The target was a YCII-related domain-containing protein from Pseudomonadota, or possibly one domain of it.

Target sequence: MFIISITYKVDLSLVEQHLEAHRTYLDKYYSNGIFVISGATKPRTGGTIIARASRRVIIEAIVKEDPFYKAGIADYSIVEFVPSKARVGLETLLEG

The binder was an antibody Fv, with a heavy chain (HC) and a light chain (LC), each numbered sequentially.

Starting design: VH: QVQLKQSGAELMKPGASVKISCKATGYTYTLPNSEWVKQRPGHGLEWIGEILIVAGITNYNEKFKGKATLTADTSSNTAYMQLSSLTSEDSAVYYCAREGPLRRGDILSYVMKFWGQGTSVTVSS VL: DIQLTQSPASLSASVGETVTITCRASGNIDNDLAWYQQKQGKSPQLLVYNADNLLDGVPSRFSGSGSGTQYSLKINSLQPEDFGNYYCQHDNSESYTFGGGTKLELK

The predicted pose of the binder on its target:
Amino acid sequence: MFIISITYKVDLSLVEQHLEAHRTYLDKYYSNGIFVISGATKPRTGGTIIARASRRVIIEAIVKEDPFYKAGIADYSIVEFVPSKARVGLETLLEG
Amino acid sequence: QVQLKQSGAELMKPGASVKISCKATGYTYTLPNSEWVKQRPGHGLEWIGEILIVAGITNYNEKFKGKATLTADTSSNTAYMQLSSLTSEDSAVYYCAREGPLRRGDILSYVMKFWGQGTSVTVSS
Amino acid sequence: DIQLTQSPASLSASVGETVTITCRASGNIDNDLAWYQQKQGKSPQLLVYNADNLLDGVPSRFSGSGSGTQYSLKINSLQPEDFGNYYCQHDNSESYTFGGGTKLELK
């Protein structure tokens, strides 16, 4: 399981020009079950995506599809973690 | 019960292309990768690559880039491998496999838990 | 990329003997190692994952061990159905790698 951290390199006004395309990209990966949850950071300097895959190279390919990545307006970091506990009703997340 | 069923044996001419199918039934893991493995007579197992079926994202062994092309049909839970420009070196049994996450305590391993029956490809000289 | 070297390449043994097959990695793989059995004319079958965890339903005469770069599969009291080929496998963030295999034959 992966934490994708997005850090904006530009003013929010420029980020907002790509935001609709970014949300469409997110919707694609929610619909296929790869993205679990995402949101803006507080303060709004970037975003966080929690994603499911067995392999880091797959997540790296998915990140390159992000309109923010393609526009060069954000930096990305990827942390892999092994889920060891989950709340009742979220046990499928323990599959990674 | 998980079952992977591959398409039948193929006898091919040099320079042709062949497409092998692998259909999964009873597979309950929600993010299936289809793995592909080559075994030549007198040789061991070689990993060809994988496809994340729900997203169509591929990851190839460098040796097989340009030789193998992986595709999938999410609605039928079927993965495909096409081999192009066939030579005698491509004569082998080809397996599909599916990952199963296996957990013991805080350790999670991804392994080829489920295997198809294999597809024999013979390239005549 | 990590390379896996299995030894021996071939092994002859009798029913009831104990055998050990080894797998050496070119670098530390932190127990990310699996063992597969392949009988003649059949698909590979998973035996062991994460170096020492036996898959449910695999007979307890099979055991995996090792750490770092050196790993072993031990088969106590060989049975007729244990003859065949054995492969180690490493999984990393980019690929799978198989060892060259060990053929276990009836003496």

The site centred on the target's loop from Arg52 to Arg55 and the helix after it, which carries Val57, Ile58 and Ile62. It extended to Tyr29 through Ile34, Val82 through Ser84, and the C-terminal Leu94, Glu95 and Gly96. Below, binder residues carry HC or LC, and unlabelled residues are the target's.

All structures and binding effects here were computed, and experiments might show otherwise. Each mutant was made from, and compared with, the best design so far, called the reference.

## HC Y110Q

HC Tyr110, in CDR-H3, rested against Ser54. With glutamine there, the mutant scored far below the reference. No reliable pose emerged, so new contacts could not be assigned. A flexible amide probably could not replace the broad surface of the ring.

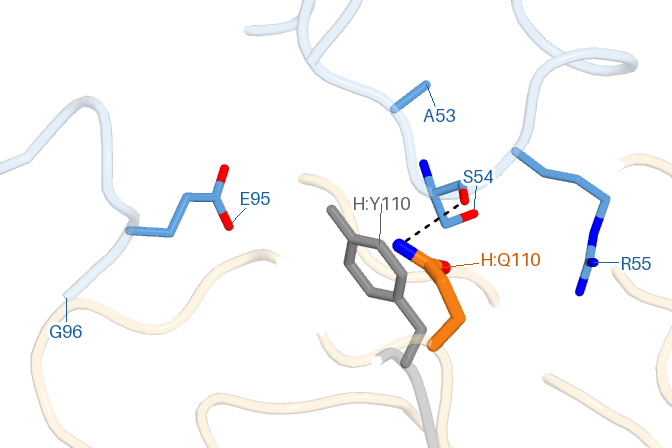
HC Y110Q near Ser54, Arg55 and Gly96, with the old side chain gray, the new one orange and target residues blue. In every panel, a dashed line is a polar contact in that particular model; the description keeps to bonds found in a majority of the models.

## HC R103F

HC Arg103, also in CDR-H3, hydrogen-bonded to the backbone of Pro83 and Leu94. The phenylalanine mutant was predicted to bind worse. Its ring lay against Leu94 and Glu95 and HC Asp106 reached Ser84, while HC Tyr29 left Glu95. Phenylalanine cannot donate side-chain hydrogen bonds, and packing apparently made up only part of the loss.

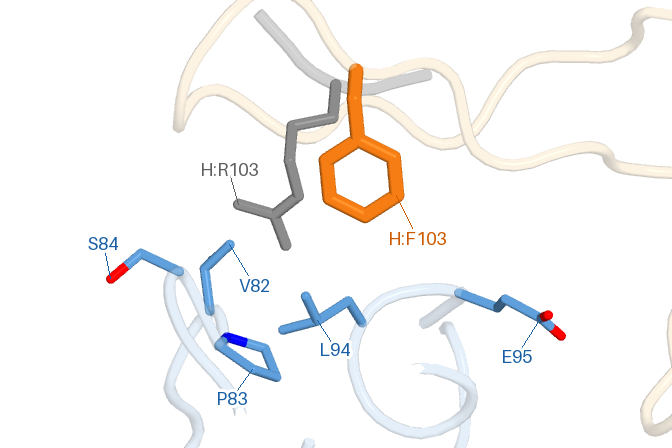
HC R103F with Pro83, Leu94 and Glu95.

## HC L52W

This mutation enlarged HC Leu52, a CDR-H2 residue touching Ile34. The modelled interaction got weaker. Tryptophan met Ile58 instead, HC Val54 lost Ile34, and the backbone hydrogen bond between LC Ser93 and Val57 disappeared. The bulky indole may have nudged its neighbours out of place.

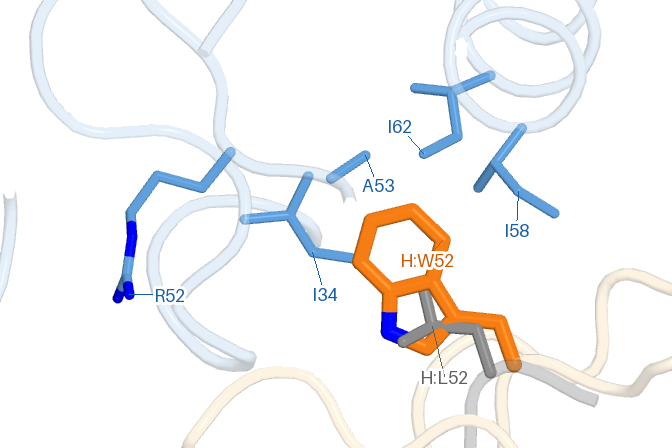
HC L52W among Ile34, Ile58 and Ile62.

## HC P32G

HC Pro32, in CDR-H1, had no lasting contact with the target. Changing it to glycine was predicted to be advantageous, and this mutant became the reference.

Glycine made no steady contact either, but HC Arg103 now packed against Leu94, HC Asp106 against Ser84 and HC Leu108 against Gly96. HC Tyr29 left Glu95, HC Thr30 lost its hydrogen bond to Arg52, and HC Glu50 stopped packing against Arg55. The benefit was presumably indirect, with a freer backbone letting the loops settle differently.

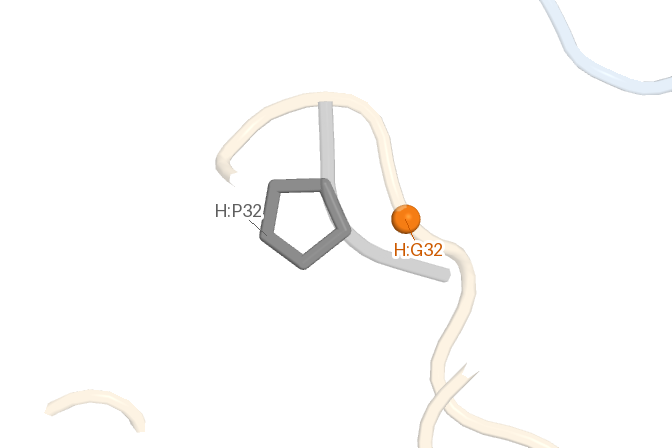
HC P32G, with no target residue close enough to draw.

## LC E94L

LC Glu94, in CDR-L3, only grazed Arg55 and Val57. Leucine was predicted to be tolerated, with no clear gain, so the reference stood. It packed against Val57, but that nonpolar contact seemed to add little.

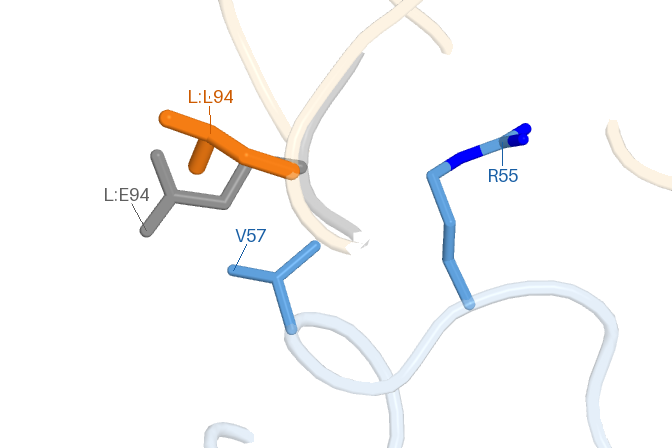
LC E94L beside Arg55 and Val57.

## HC R103K

Lysine replaced HC Arg103, which held the backbone of Pro83 and Leu94 and lay against Leu94. The predicted effect was strongly negative. Lysine merely brushed Leu94, and HC Pro101 lost Glu95. Charge alone was evidently insufficient: arginine's longer reach and flat guanidinium probably let it bridge carbonyls that lysine could not.

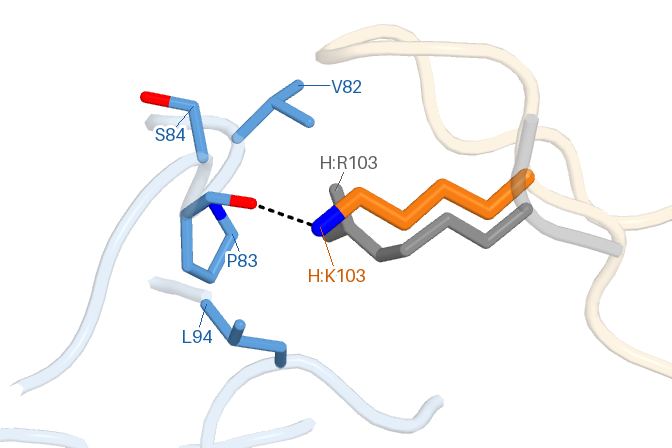
HC R103K with Pro83, Ser84 and Leu94.

## LC S95P

LC Ser95, in CDR-L3, made only glancing contact with Arg55. The proline mutant was predicted to bind much worse. Proline had no steady target contact, HC Glu35 lost its salt bridge to Arg55, and HC Leu52 and HC Ile57 left Ile34 and Ile58, respectively. Proline restricts the backbone and removes its NH, so a distorted loop may have shifted the wider interface.

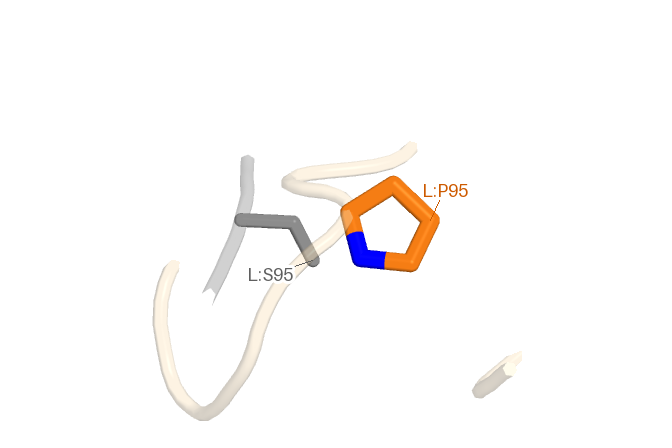
LC S95P, with the old binder overlaid on the new pose and no target residue near enough to draw.

## HC Y110F

This mutation removed the hydroxyl from HC Tyr110, which by now touched both Ser54 and Gly96. The mutant scored level with the reference and was not adopted. Phenylalanine retained only Ser54. The backbone of LC Asn92 gained a hydrogen bond to Arg55, while HC Asp106 left Ser84 and HC Leu108 left Gly96. Taken with the glutamine mutant, this suggested that the ring mattered and the hydroxyl was dispensable.

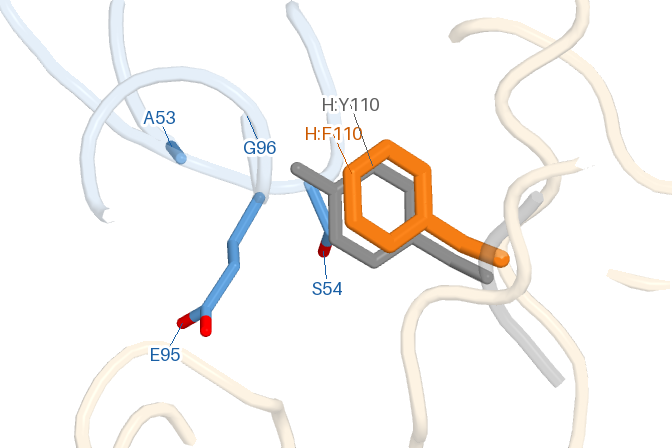
HC Y110F near Ser54, Glu95 and Gly96.

## LC Y96F

LC Tyr96, in CDR-L3, lay against Arg55. With phenylalanine, the modelled interaction was essentially unchanged, and the reference stayed. The ring still met Arg55, and HC Glu50 regained its packing there. This hydroxyl, too, appeared to contribute little.

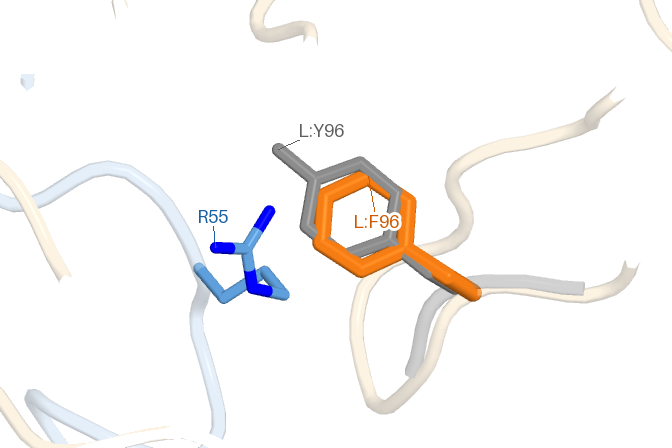
LC Y96F beside Arg55.

## HC R103N

Asparagine replaced HC Arg103, the partner of Pro83 and Leu94. The mutation was predicted to be severely damaging. Asparagine found no steady contact, HC Glu99 lost its bonds to Ser54 and Arg55, and HC Pro101 left Glu95, although LC Asn92 gained a backbone hydrogen bond to Arg55. The amide was probably too short to anchor CDR-H3. Of the replacements here, phenylalanine had cost least, perhaps because it preserved packing against Leu94.

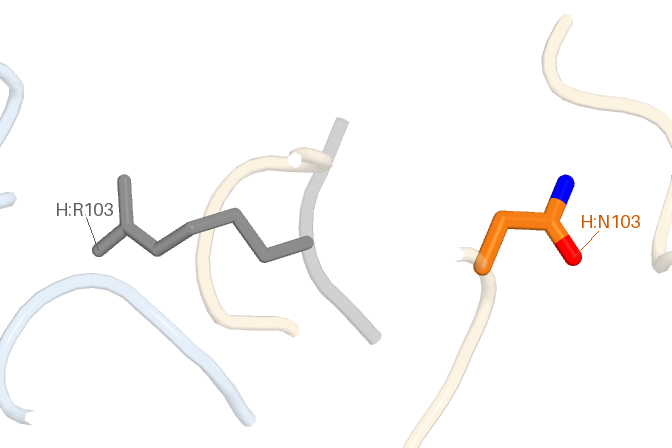
HC R103N, with the old binder superimposed on the new pose and no target residue within drawing range.

## HC N33D

HC Asn33, in CDR-H1, formed a hydrogen bond with Ser54. The aspartate mutant scored below the reference. That bond survived, and HC Glu50 and LC Asn92 added contacts with Arg55, but HC Leu52 left Ile34 and HC Asp106 left Ser84. The contacts did not clearly explain the decline, though another negative charge may have been unwelcome among the acids already around Arg55.

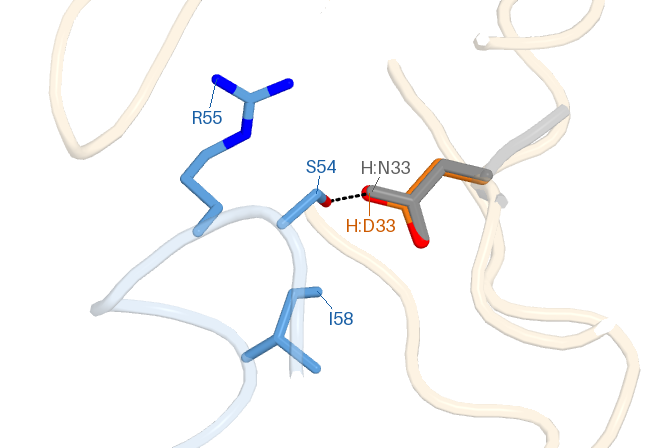
HC N33D with Ser54, Arg55 and Ile58.

## HC E99T

HC Glu99, in CDR-H3, hydrogen-bonded to Ser54 and formed a salt bridge with Arg55. Threonine had a negative predicted effect. It made no lasting contact, HC Glu35 also lost its salt bridge, and packing against Ile34 and Ser84 diminished. New contacts from HC Leu31 to Ser54, and from HC Glu50 and LC Ser93 to Arg55, did not compensate. The position seemed to need glutamate's length and charge.

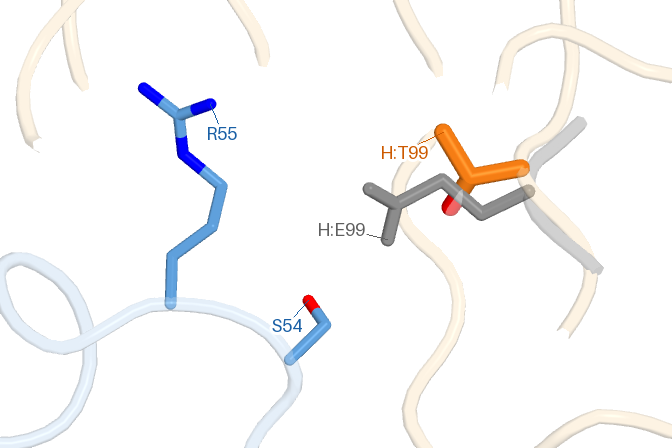
HC E99T near Ser54 and Arg55.

## LC D91L

LC Asp91, in CDR-L3, also formed a salt bridge with Arg55. The leucine mutant was predicted to bind better and became the reference, carrying HC P32G with it.

Leucine packed against Arg55, and LC Glu94 settled against Val57. Meanwhile HC Leu52 left Ile34, HC Pro101 left Glu95 and LC Tyr96 left Arg55. Burying a carboxylate costs it its surrounding water, and with HC Glu35, HC Glu50 and HC Glu99 already pairing with Arg55, this one may not have repaid that cost.

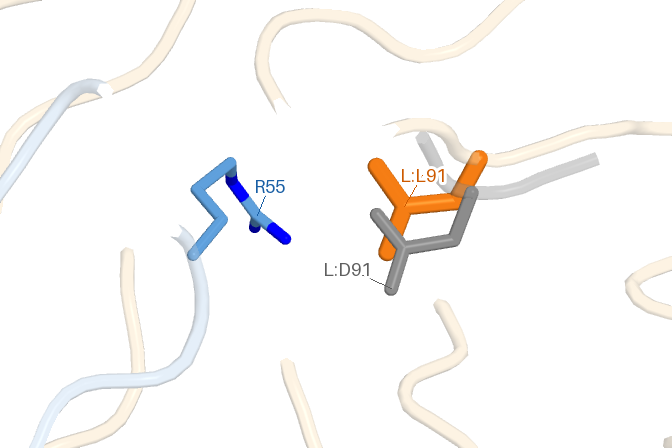
LC D91L beside Arg55.

## HC E50F

HC Glu50, in CDR-H2, lay against Arg55 and paired with its charge. With phenylalanine the modelled interaction got stronger, and this mutant became the reference, retaining HC P32G and LC D91L.

The ring contacted Arg55, Val57 and Ile58. HC Leu52 also reached Ile58, HC Pro101 returned to Glu95, and the backbone of LC Glu94 hydrogen-bonded to Arg55. An aromatic ring can suit both an arginine and a nonpolar helix face, which likely outweighed the lost salt bridge.

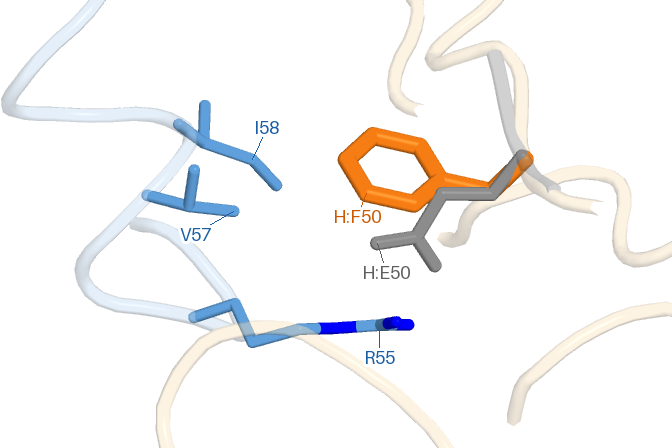
HC E50F with Arg55, Val57 and Ile58.

## HC A55L

HC Ala55, in CDR-H2, lightly touched Tyr29, Asn32 and Ile34. The leucine mutant scored far below the reference and was dropped. Leucine packed against Tyr29, and no losses appeared elsewhere. The contacts did not account for so large a fall, although crowding was a possibility.

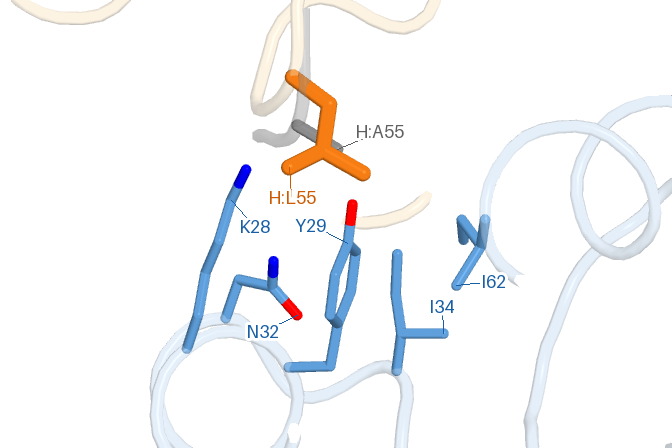
HC A55L near Tyr29, Asn32 and Ile34.

## What the predictions favored

The best design combined HC P32G, LC D91L and HC E50F. It was predicted to bind far better than the starting design, with a confidently modelled interface.

Final design: VH: QVQLKQSGAELMKPGASVKISCKATGYTYTLGNSEWVKQRPGHGLEWIGFILIVAGITNYNEKFKGKATLTADTSSNTAYMQLSSLTSEDSAVYYCAREGPLRRGDILSYVMKFWGQGTSVTVSS VL: DIQLTQSPASLSASVGETVTITCRASGNIDNDLAWYQQKQGKSPQLLVYNADNLLDGVPSRFSGSGSGTQYSLKINSLQPEDFGNYYCQHLNSESYTFGGGTKLELK

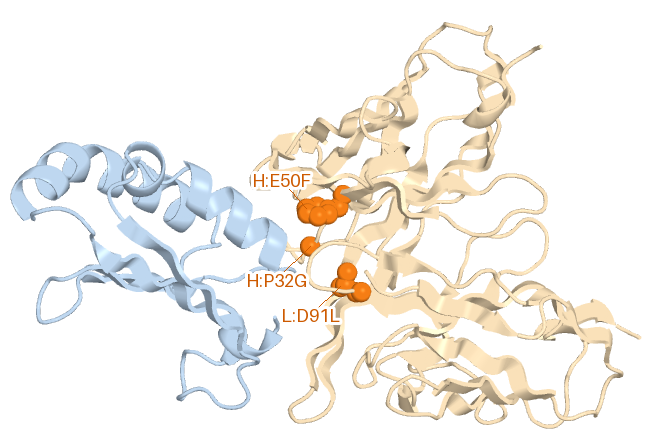
The final complex, with the target pale blue, the binder pale orange and the changed side chains as orange spheres.

Arg55 was the hub, and the predictions favored a mix of charge and packing around it. HC Glu35 and HC Glu99 supplied salt bridges, while leucine at LC 91 and phenylalanine at HC 50 outscored the acids they replaced, the latter also covering Val57 and Ile58. Either tyrosine or phenylalanine served at LC 96.

Beside Ser54, the models preferred neutral asparagine at HC 33 and an aromatic ring at HC 110. The backbone of Pro83 and Leu94 was best held by arginine at HC 103, and glycine at HC 32 seemed to help indirectly.

The predictions argued against replacing HC Arg103, even with lysine, shortening HC Glu99 to threonine, losing the ring at HC 110, adding an acid at HC 33, adding bulk at HC 52 or HC 55, and placing proline at LC 95.